The target is the RNA polymerase sigma factor from Sphingobacterium; the sequence shown may be one domain of it.

Target sequence: MSHIPLNNEHQLLQQLMDGNHSAFEHIYNHYKQQLAVNFLKLLKDDDLAADALQELFTRAWNNRTAIAPNQSAYSCIIQGQNRHGNYS

Starting binder: MDKELEEFEKNFEEFLELQKEILKEGLSFLMDLSFSIFRRILNKKLEREKEKNKNDEDKLKTVKEMEDIIKEKSEKFLKKVEEYKKENQ

A model of the two together, with the target as the first chain:
């Protein structure tokens, strides 16, 4: 069970779209541990698990302001940002 | 031998259950990212394991079966995700 329930997910999503750093950290912290456990159990390699988590949250943060209520990655591409090869 | 595969299958199902939870919380973007990134890295690791163990037939068989588990369960999961998204559009 998570430390902080996501019963307010609509509010969290709106705050995330507004660029609220605390809302992103709330979602990040809520799922980071659970994903880390999943990744480590399957990868059995601390470095690979850490790499996967870092990529996940870096990409989630970079796309945080492009999240619409309908959650479309298409709007990130249309806004002129090339994310396919420049994601570092 | 079967114990390693059973553990892998169980752990992969746990990963998919978390993806379902994330999707049901309305965080489809996070589910899409986590599933895509993790599957790519896991498959890449298994390819490296096959090369590392190219002279070990038992290990190669185990890794191949893990790849089959990933493929079959991922395809079934993604179909359910697609149906879920259509019903909640």
């Amino acid at each position: 069970m998570s430390h902080i329930p996501l019963n307010n997910e609509h509010q969290l999503l709106q705050q995330l779209m507004d660029g609220n750093h605390s809302a992103f950290e709330h979602i990040y912290n809520h799922y980071k541990q659970q994903l880390a456990v999943n990744f480590l159990k399957l990868l059995k390699d601390d470095d690979l698990a850490a790499d996967a988590l870092q990529e996940l949250f870096t990409r989630a943060w970079n796309n945080r302001t492009a999240i619409a209520p309908n959650q479309s990655a298409y709007s990130c591409i249309i806004q002129g940002q090339n994310r396919h090869g420049n994601y570092s | 031998m079967d114990k390693e595969l059973e553990e892998f299958e169980k752990n992969f199902e746990e990963f998919l259950e978390l993806q379902k939870e994330i999707l049901k919380e309305g965080l489809s973007f996070l589910m899409d990212l986590s599933f895509s990134i993790f599957r790519r890295i896991l498959n890449k690791k298994l390819e490296r394991e096959k090369e590392k163990n190219k002279n070990d037939e038992d290990k190669l068989k185990t890794v191949k079966e893990m790849e089959d588990i990933i493929k079959e369960k991922s395809e079934k999961f993604l179909k359910k995700v697609e149906e879920y998204k259509k019903e909640n559009q």

Every structure and every binding outcome described here was computed by a model, and none of it is a laboratory finding.

## Variant 1: I41->V

The baseline here was the starting design. Its I41, in helix 2 of the binder, packed against L43 and A52 of the target. This variant made a single swap there, to valine.

It ranked level with the baseline, which stayed in place. V41 still packed against both target residues. Valine is slightly smaller than isoleucine but just as nonpolar, which probably explains why so little changed.

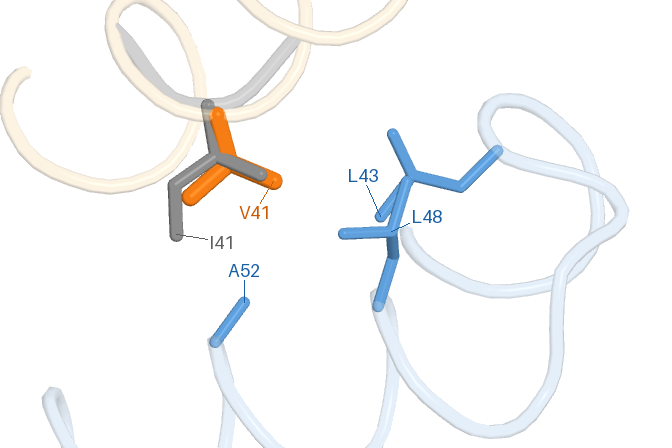
Close-up of I41->V, with the old side chain in gray, the new one in orange, and target residues L43, L48 and A52 in blue; the old binder is laid onto the new pose. These views use one predicted model apiece and draw its polar contacts as dashes; the text follows the consensus of the predictions, so the two can differ.

## Variant 2: D32->N

D32 also sat in helix 2 of the binder, but it had no steady contact with the target. The swap to asparagine removed its negative charge.

The variant was predicted to bind about as well as the baseline, which was kept. N32 made no steady contact either. Elsewhere, binder K45 lost a side-chain hydrogen bond to the backbone of target L43, with no visible penalty. A charge with no partner nearby probably matters little.

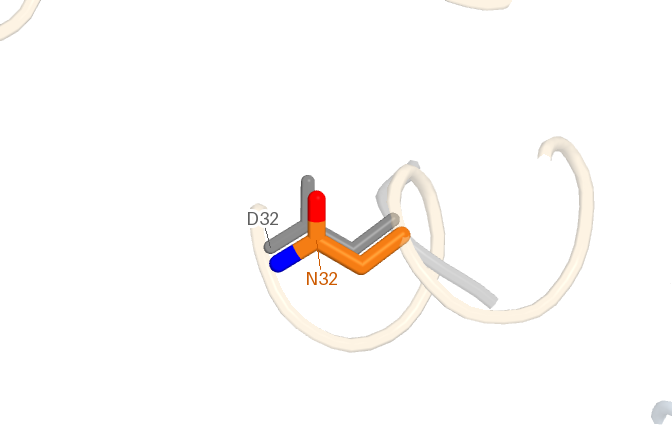
Close-up of D32->N, where no target residue is close enough to be drawn.

## Variant 3: I37->T/F38->I/M66->K

Two of these swaps fell in helix 2. There, I37 packed against target A52, E55, L56 and R59, and F38 against target F39, L42 and L43. M66, in helix 3, touched nothing on the target.

The prediction put this variant level with the baseline, so none of the swaps was carried forward. T37 kept only A52, while I38 held all three of its partners and K66 stayed out of contact. Isoleucine at 38 is still nonpolar, which may have helped to preserve that packing, but the three effects cannot be separated.

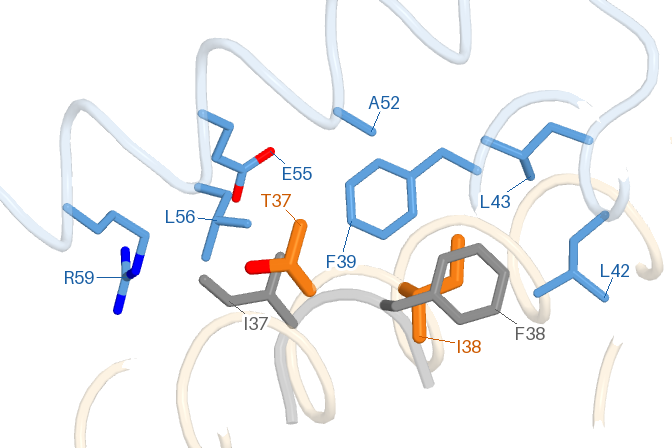
Close-up of I37->T and F38->I, with target residues F39, L42, L43, A52, E55, L56 and R59.

## Variant 4: F29->I

F29, near the start of helix 2, packed against target L16. This swap traded its aromatic ring for a smaller, branched side chain.

There was no real difference in rank, and the baseline stood. I29 packed against target I67 instead of L16. One nonpolar side chain had replaced another on a nonpolar patch, which may be why the change was tolerated.

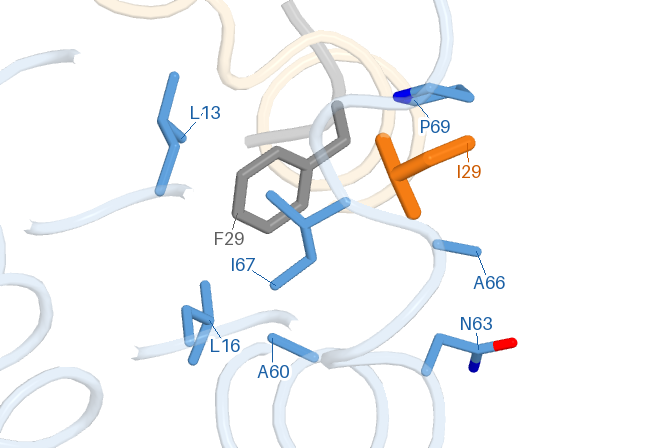
Close-up of F29->I, with target residues L13, L16, A60, N63, A66, I67 and P69.

## Variant 5: K45->S

K45, further along helix 2, packed against target L43 and L48, and its side chain formed a hydrogen bond to the backbone of L43. Serine is much shorter and carries no charge.

The variant came out even with the baseline, which was retained. S45 only grazed L43 and L48, while binder L42 picked up packing against target L42. The lysine's contacts were apparently not essential, perhaps because its neighbors made up for them.

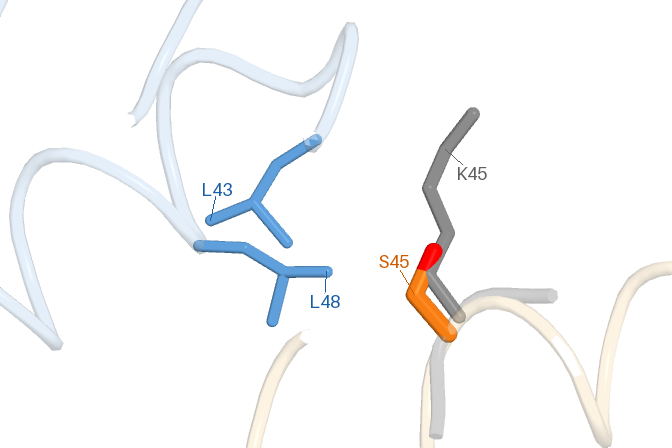
Close-up of K45->S, with target residues L43 and L48.

## Variant 6: L18->K/L33->I/S34->Q

L18, in helix 1, packed against target Y31, Q34 and L35. In helix 2, L33 packed against R59 and A60, and S34 against L56. All three were swapped together.

The variant ranked far lower, and the baseline was unchanged. K18 kept only Q34. I33 touched L56 and R59, and Q34 of the binder reached L35, F39 and L56. Putting a charged lysine where a nonpolar leucine had packed is a likely contributor, though the three swaps were never separated.

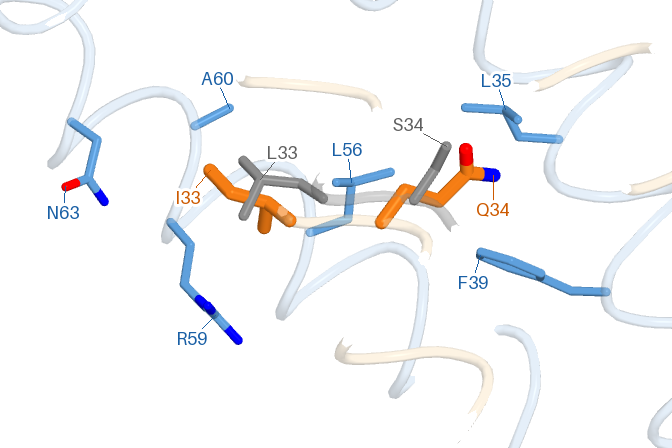
Close-up of L33->I and S34->Q, with target residues L35, F39, L56, R59, A60 and N63.

## Variant 7: F15->E/F29->I/I41->A

F15, in helix 1, packed against target N38, F39 and L42. In helix 2, F29 packed against L16, and I41 against L43 and A52.

This variant and the baseline were predicted to bind about equally well, so the baseline remained. E15 formed a hydrogen bond to N38 but lost F39 and L42. I29 packed against A66 and I67, and A41 kept only L43. Binder K44 and R48 both gained packing against target L48. Gains and losses may have balanced, but the contacts don't show which swap did what.

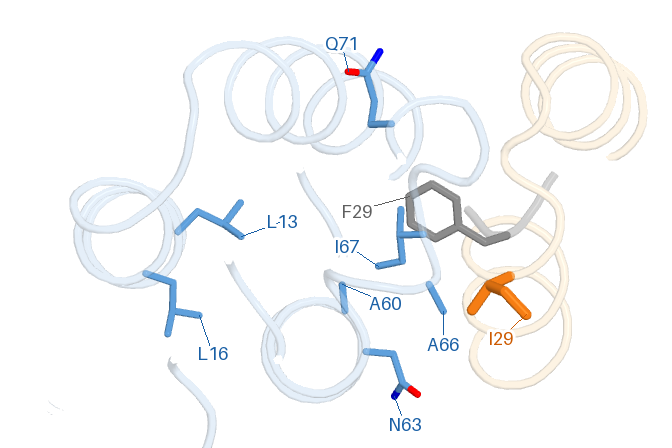
Close-up of F29->I, with target residues L13, L16, A60, N63, A66, I67 and Q71.

## Variant 8: F38->L

F38 of the baseline packed against target F39, L42 and L43. Here it was swapped alone, for leucine.

The variant ranked higher and became the new baseline, so L38 was carried forward. L38 packed against the same three target residues. Binder N11 gained a side-chain hydrogen bond to the backbone of K41, and binder L33 gained packing against L56. Leucine is smaller than phenylalanine and perhaps fitted more easily, though the contacts alone don't settle it.

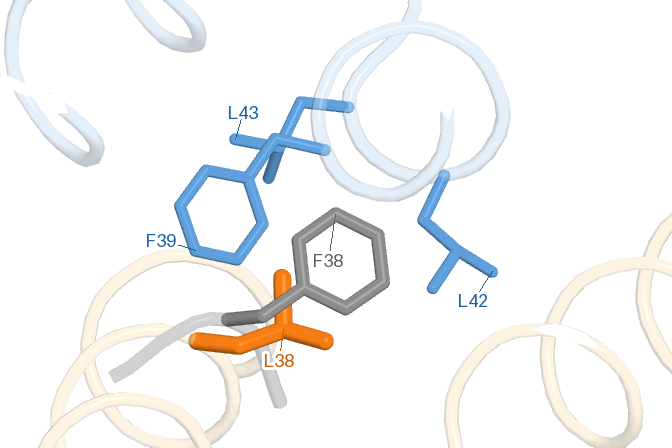
Close-up of F38->L, with target residues F39, L42 and L43.

## Variant 9: L27->N/I41->V

L27 sat in the loop between helices 1 and 2, packed against target I27 and Y31. I41 again packed against L43 and A52.

In the prediction this variant matched the baseline, which was kept. N27 only brushed Y31, and V41 packed against L43 and L48. Nearby, binder F29 gained N63 and binder L30 gained Y28. Those gains may have offset the nonpolar packing lost at position 27.

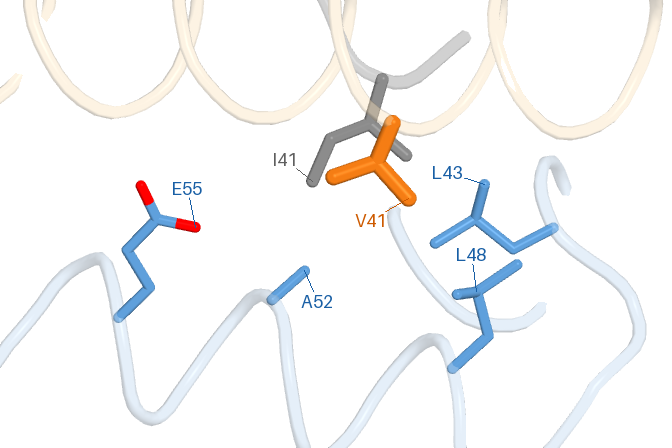
Close-up of I41->V, with target residues L43, L48, A52 and E55.

## Variant 10: N11->H/R40->M/K45->M

N11, in helix 1, packed against target K41 and L42, and its side chain formed a hydrogen bond to the backbone of K41. In helix 2, R40 formed a salt bridge with E55 while lying close to the like-charged R59, and K45 packed against L43.

The variant came out behind in the prediction, and the baseline stood. H11 kept its packing but not its hydrogen bond. M40 barely reached E55, and M45 packed against L43 and L48. Methionine has no charge to pair with E55, a plausible part of the loss, but the swaps were made together.

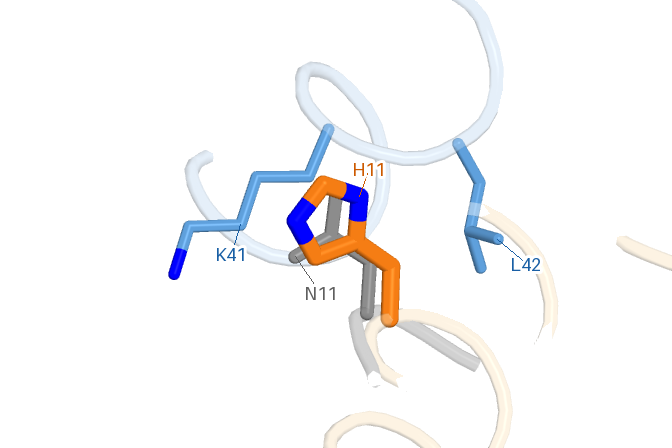
Close-up of N11->H, with target residues K41 and L42.

## Variant 11: F8->M/I22->L/G26->S

In helix 1, F8 packed against target L42 and I22 against Y31. G26, in the loop, lay only loosely near E9.

The variant ranked alongside the baseline, which was retained. M8 made only light contact with L42, L22 still packed against Y31, and S26 lay loosely near L13. Methionine and leucine are both nonpolar, like the residues they replaced, which may explain the small effect.

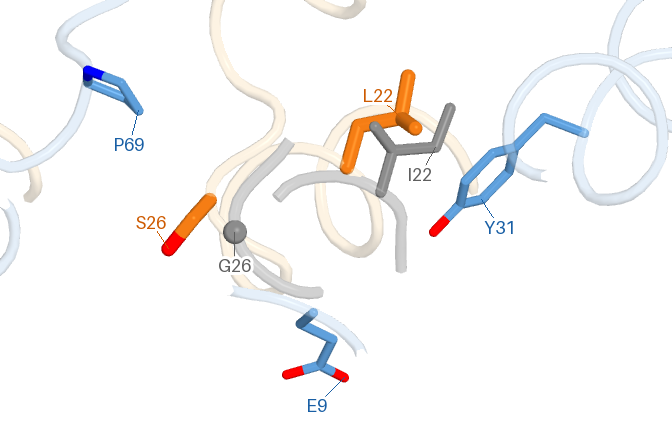
Close-up of G26->S and I22->L, with target residues E9, Y31 and P69.

## Variant 12: E25->Q/S34->Q

E25, near the end of helix 1, made only slight contact with target Y31. S34, in helix 2, packed against L56.

This variant was predicted to bind worse, leaving the baseline as it was. Q25 packed against E9, and Q34 of the binder against L35 and L56. Binder L30 lost its packing against Y31. Glutamine is much larger than serine and may have crowded position 34, although the two swaps cannot be told apart.

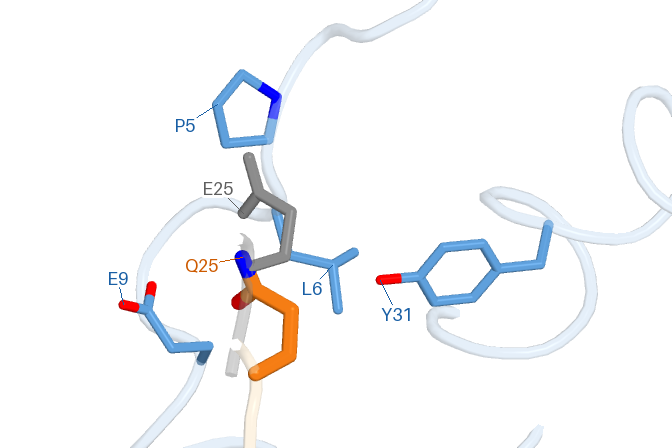
Close-up of E25->Q, with target residues P5, L6, E9 and Y31.

## Variant 13: N11->D

N11 packed against target K41 and L42, with its side-chain hydrogen bond to the backbone of K41. This time it was swapped alone, for aspartate.

The rank was essentially unchanged, and so was the baseline. D11 kept the packing and lost the hydrogen bond. A negative charge beside the positively charged K41 may have compensated.

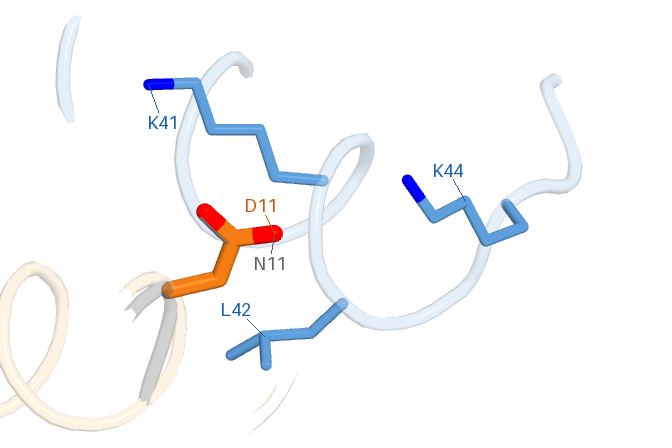
Close-up of N11->D, with target residues K41, L42 and K44; the old binder is laid onto the new pose.

## Variant 14: E65->D

E65 lay in helix 3 of the binder and had no steady contact with the target. Aspartate keeps the same charge on a shorter side chain.

The variant tied with the baseline, which was kept. D65 made no steady contact either. With the charge preserved and no target residue nearby, little change would be expected.

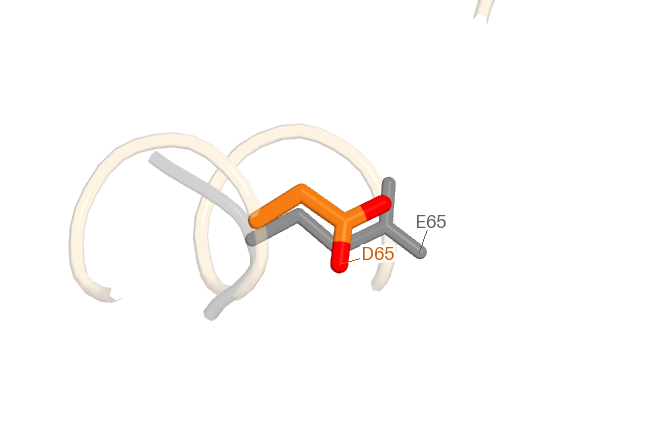
Close-up of E65->D, where no target residue is close enough to be drawn.

## Variant 15: L30->V/S34->I

Both swaps were in helix 2. L30 packed against target Y31, L56 and F57, and S34 against L56.

The variant ranked lower, and neither swap was carried forward. V30 made only faint contact with L56 and I67, while I34 packed against L35, F39 and L56. Valine is shorter than leucine, so lost packing at position 30 probably contributed, but the swap at 34 may have mattered too.

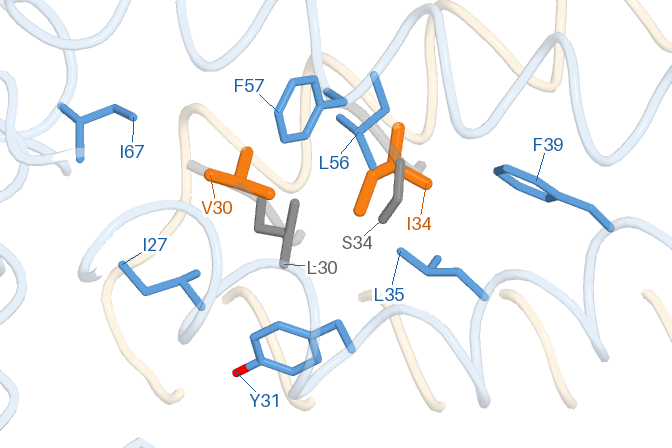
Close-up of S34->I and L30->V, with target residues I27, Y31, L35, F39, L56, F57 and I67.

## Variant 16: L18->Y/L27->N/K44->E

L18 packed against target Y31, Q34 and L35, and L27, in the loop, against I27 and Y31. K44, in helix 2 of the binder, had no steady contact.

The variant came out ahead in the prediction. It became the new baseline, carrying these three swaps along with L38. Y18 packed against the same three target residues, N27 only skimmed L13, I27 and Y31, and E44 touched nothing. The whole pose shifted, and binder E25 gained a hydrogen bond to Y31. Tyrosine's large aromatic side chain may suit position 18, but no single swap can take the credit.

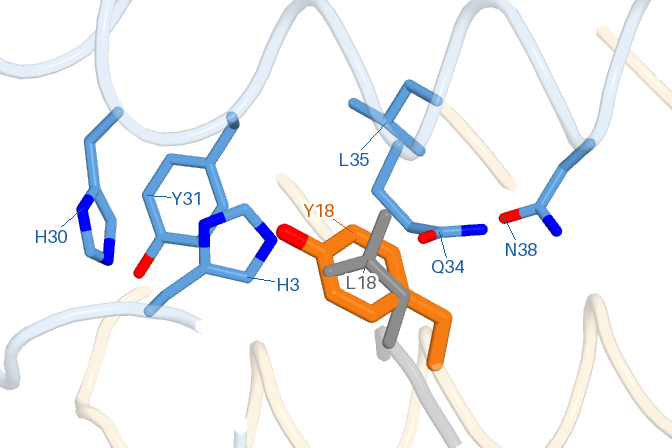
Close-up of L18->Y, with target residues H3, H30, Y31, Q34, L35 and N38.

## Variant 17: I41->V

The swap at position 41 was made again, now on the new baseline. I41 still packed against target L43 and A52.

Once more the variant ranked level, and the baseline kept its isoleucine. V41 packed against L43 and L48. The two side chains are close in size and both nonpolar, so they are probably interchangeable here.

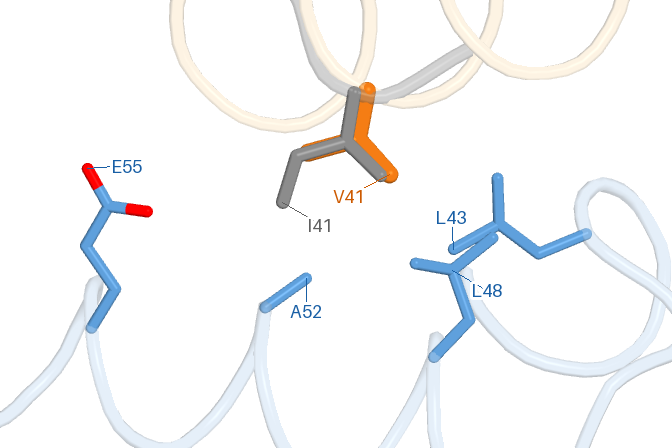
Close-up of I41->V, with target residues L43, L48, A52 and E55.

## Variant 18: E25->F/F29->V/S34->I

E25 now formed hydrogen bonds to target H30 and Y31. F29 packed against I67 and I77, and S34 against L56.

The variant was predicted to bind worse, and the baseline stayed. F25 found no steady contact, V29 packed against A66 and I67, and I34 against L35, F39 and L56. The pose shifted, and binder L30 and L33 both lost L56. Isoleucine is bulkier than serine and may have disturbed its neighbors, but the three swaps remain entangled.

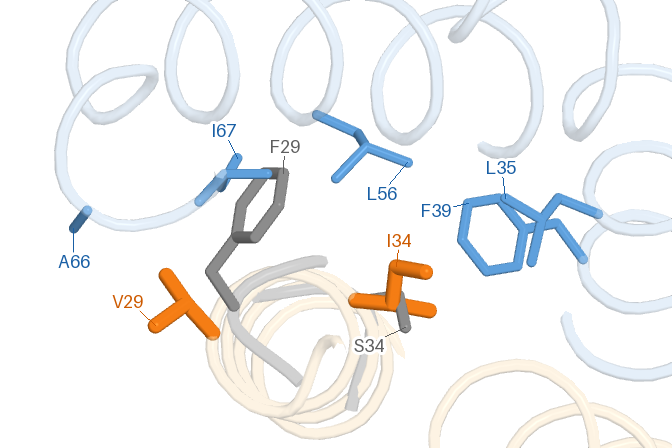
Close-up of F29->V and S34->I, with target residues L35, F39, L56, A66 and I67; the old binder is laid onto the new pose.

## Variant 19: N11->D/E25->A

N11 packed against target K41 and L42, and E25 formed its hydrogen bonds to H30 and Y31. Both helix 1 residues were swapped.

The variant ranked higher, and both swaps were carried forward. D11 kept its packing, and A25 packed against P5. Binder N27 gained a hydrogen bond to E9 and packing against E9 and L13. A small, nonpolar alanine may suit the spot beside P5, but the pair was not split on this baseline.

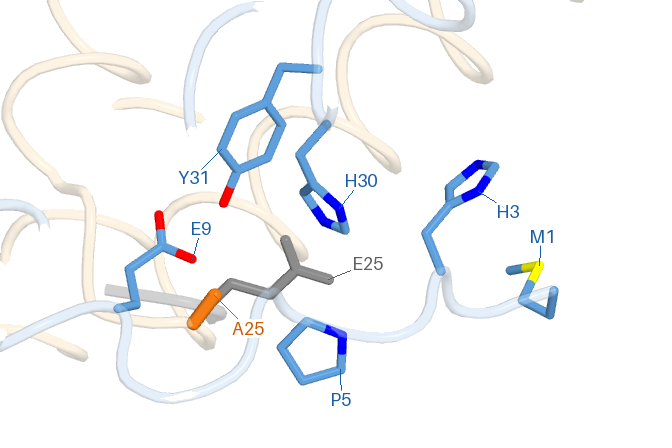
Close-up of E25->A, with target residues M1, H3, P5, E9, H30 and Y31.

## The final design

This last variant was the best overall, and it ranked far higher than the starting design. It carries N11->D/L18->Y/E25->A/L27->N/F38->L/K44->E.

Final binder: MDKELEEFEKDFEEFLEYQKEILKAGNSFLMDLSFSILRRILNEKLEREKEKNKNDEDKLKTVKEMEDIIKEKSEKFLKKVEEYKKENQ

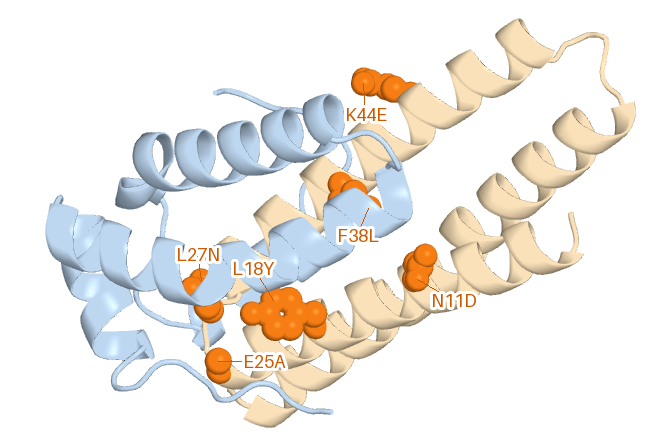
The whole final complex, with the target in pale blue, the binder in pale orange, and the side chains that differ from the start as orange spheres.

## What this target wants from a binder

The predictions favor two binder helices that lay nonpolar side chains over the target's own nonpolar surface. In helix 1, F8, F12 and F15 gather around target L42, although variants with changes at 8 or 15 held level. Position 18 faces Y31, Q34 and L35. Tyrosine there was part of a gain and lysine part of a large drop, so a large aromatic residue looks preferable to a charged one.

In helix 2, L30, L33 and I37 cover the area around L56 and R59, while L38, I41 and L42 cover L43 and its neighbors. Leucine at 38 is the clearest single lesson, since that swap was tested alone and ranked higher. Position 41 accepts isoleucine or valine equally well.

Charge and polarity seem to help at the edges. R40 pairs with target E55, and D11 sits beside target K41, though aspartate at 11 made no difference when tested alone. Asparagine at 27 and alanine at 25 both arrived in favorable combinations, so their own shares are unknown.

The predictions advise against enlarging S34: glutamine and isoleucine each appeared twice, always in lower-ranked variants, though never alone. Shortening L30 or removing the charge of R40 also looks risky, with the same doubt. Swaps away from the contact surface, such as those at D32 and E65, changed little.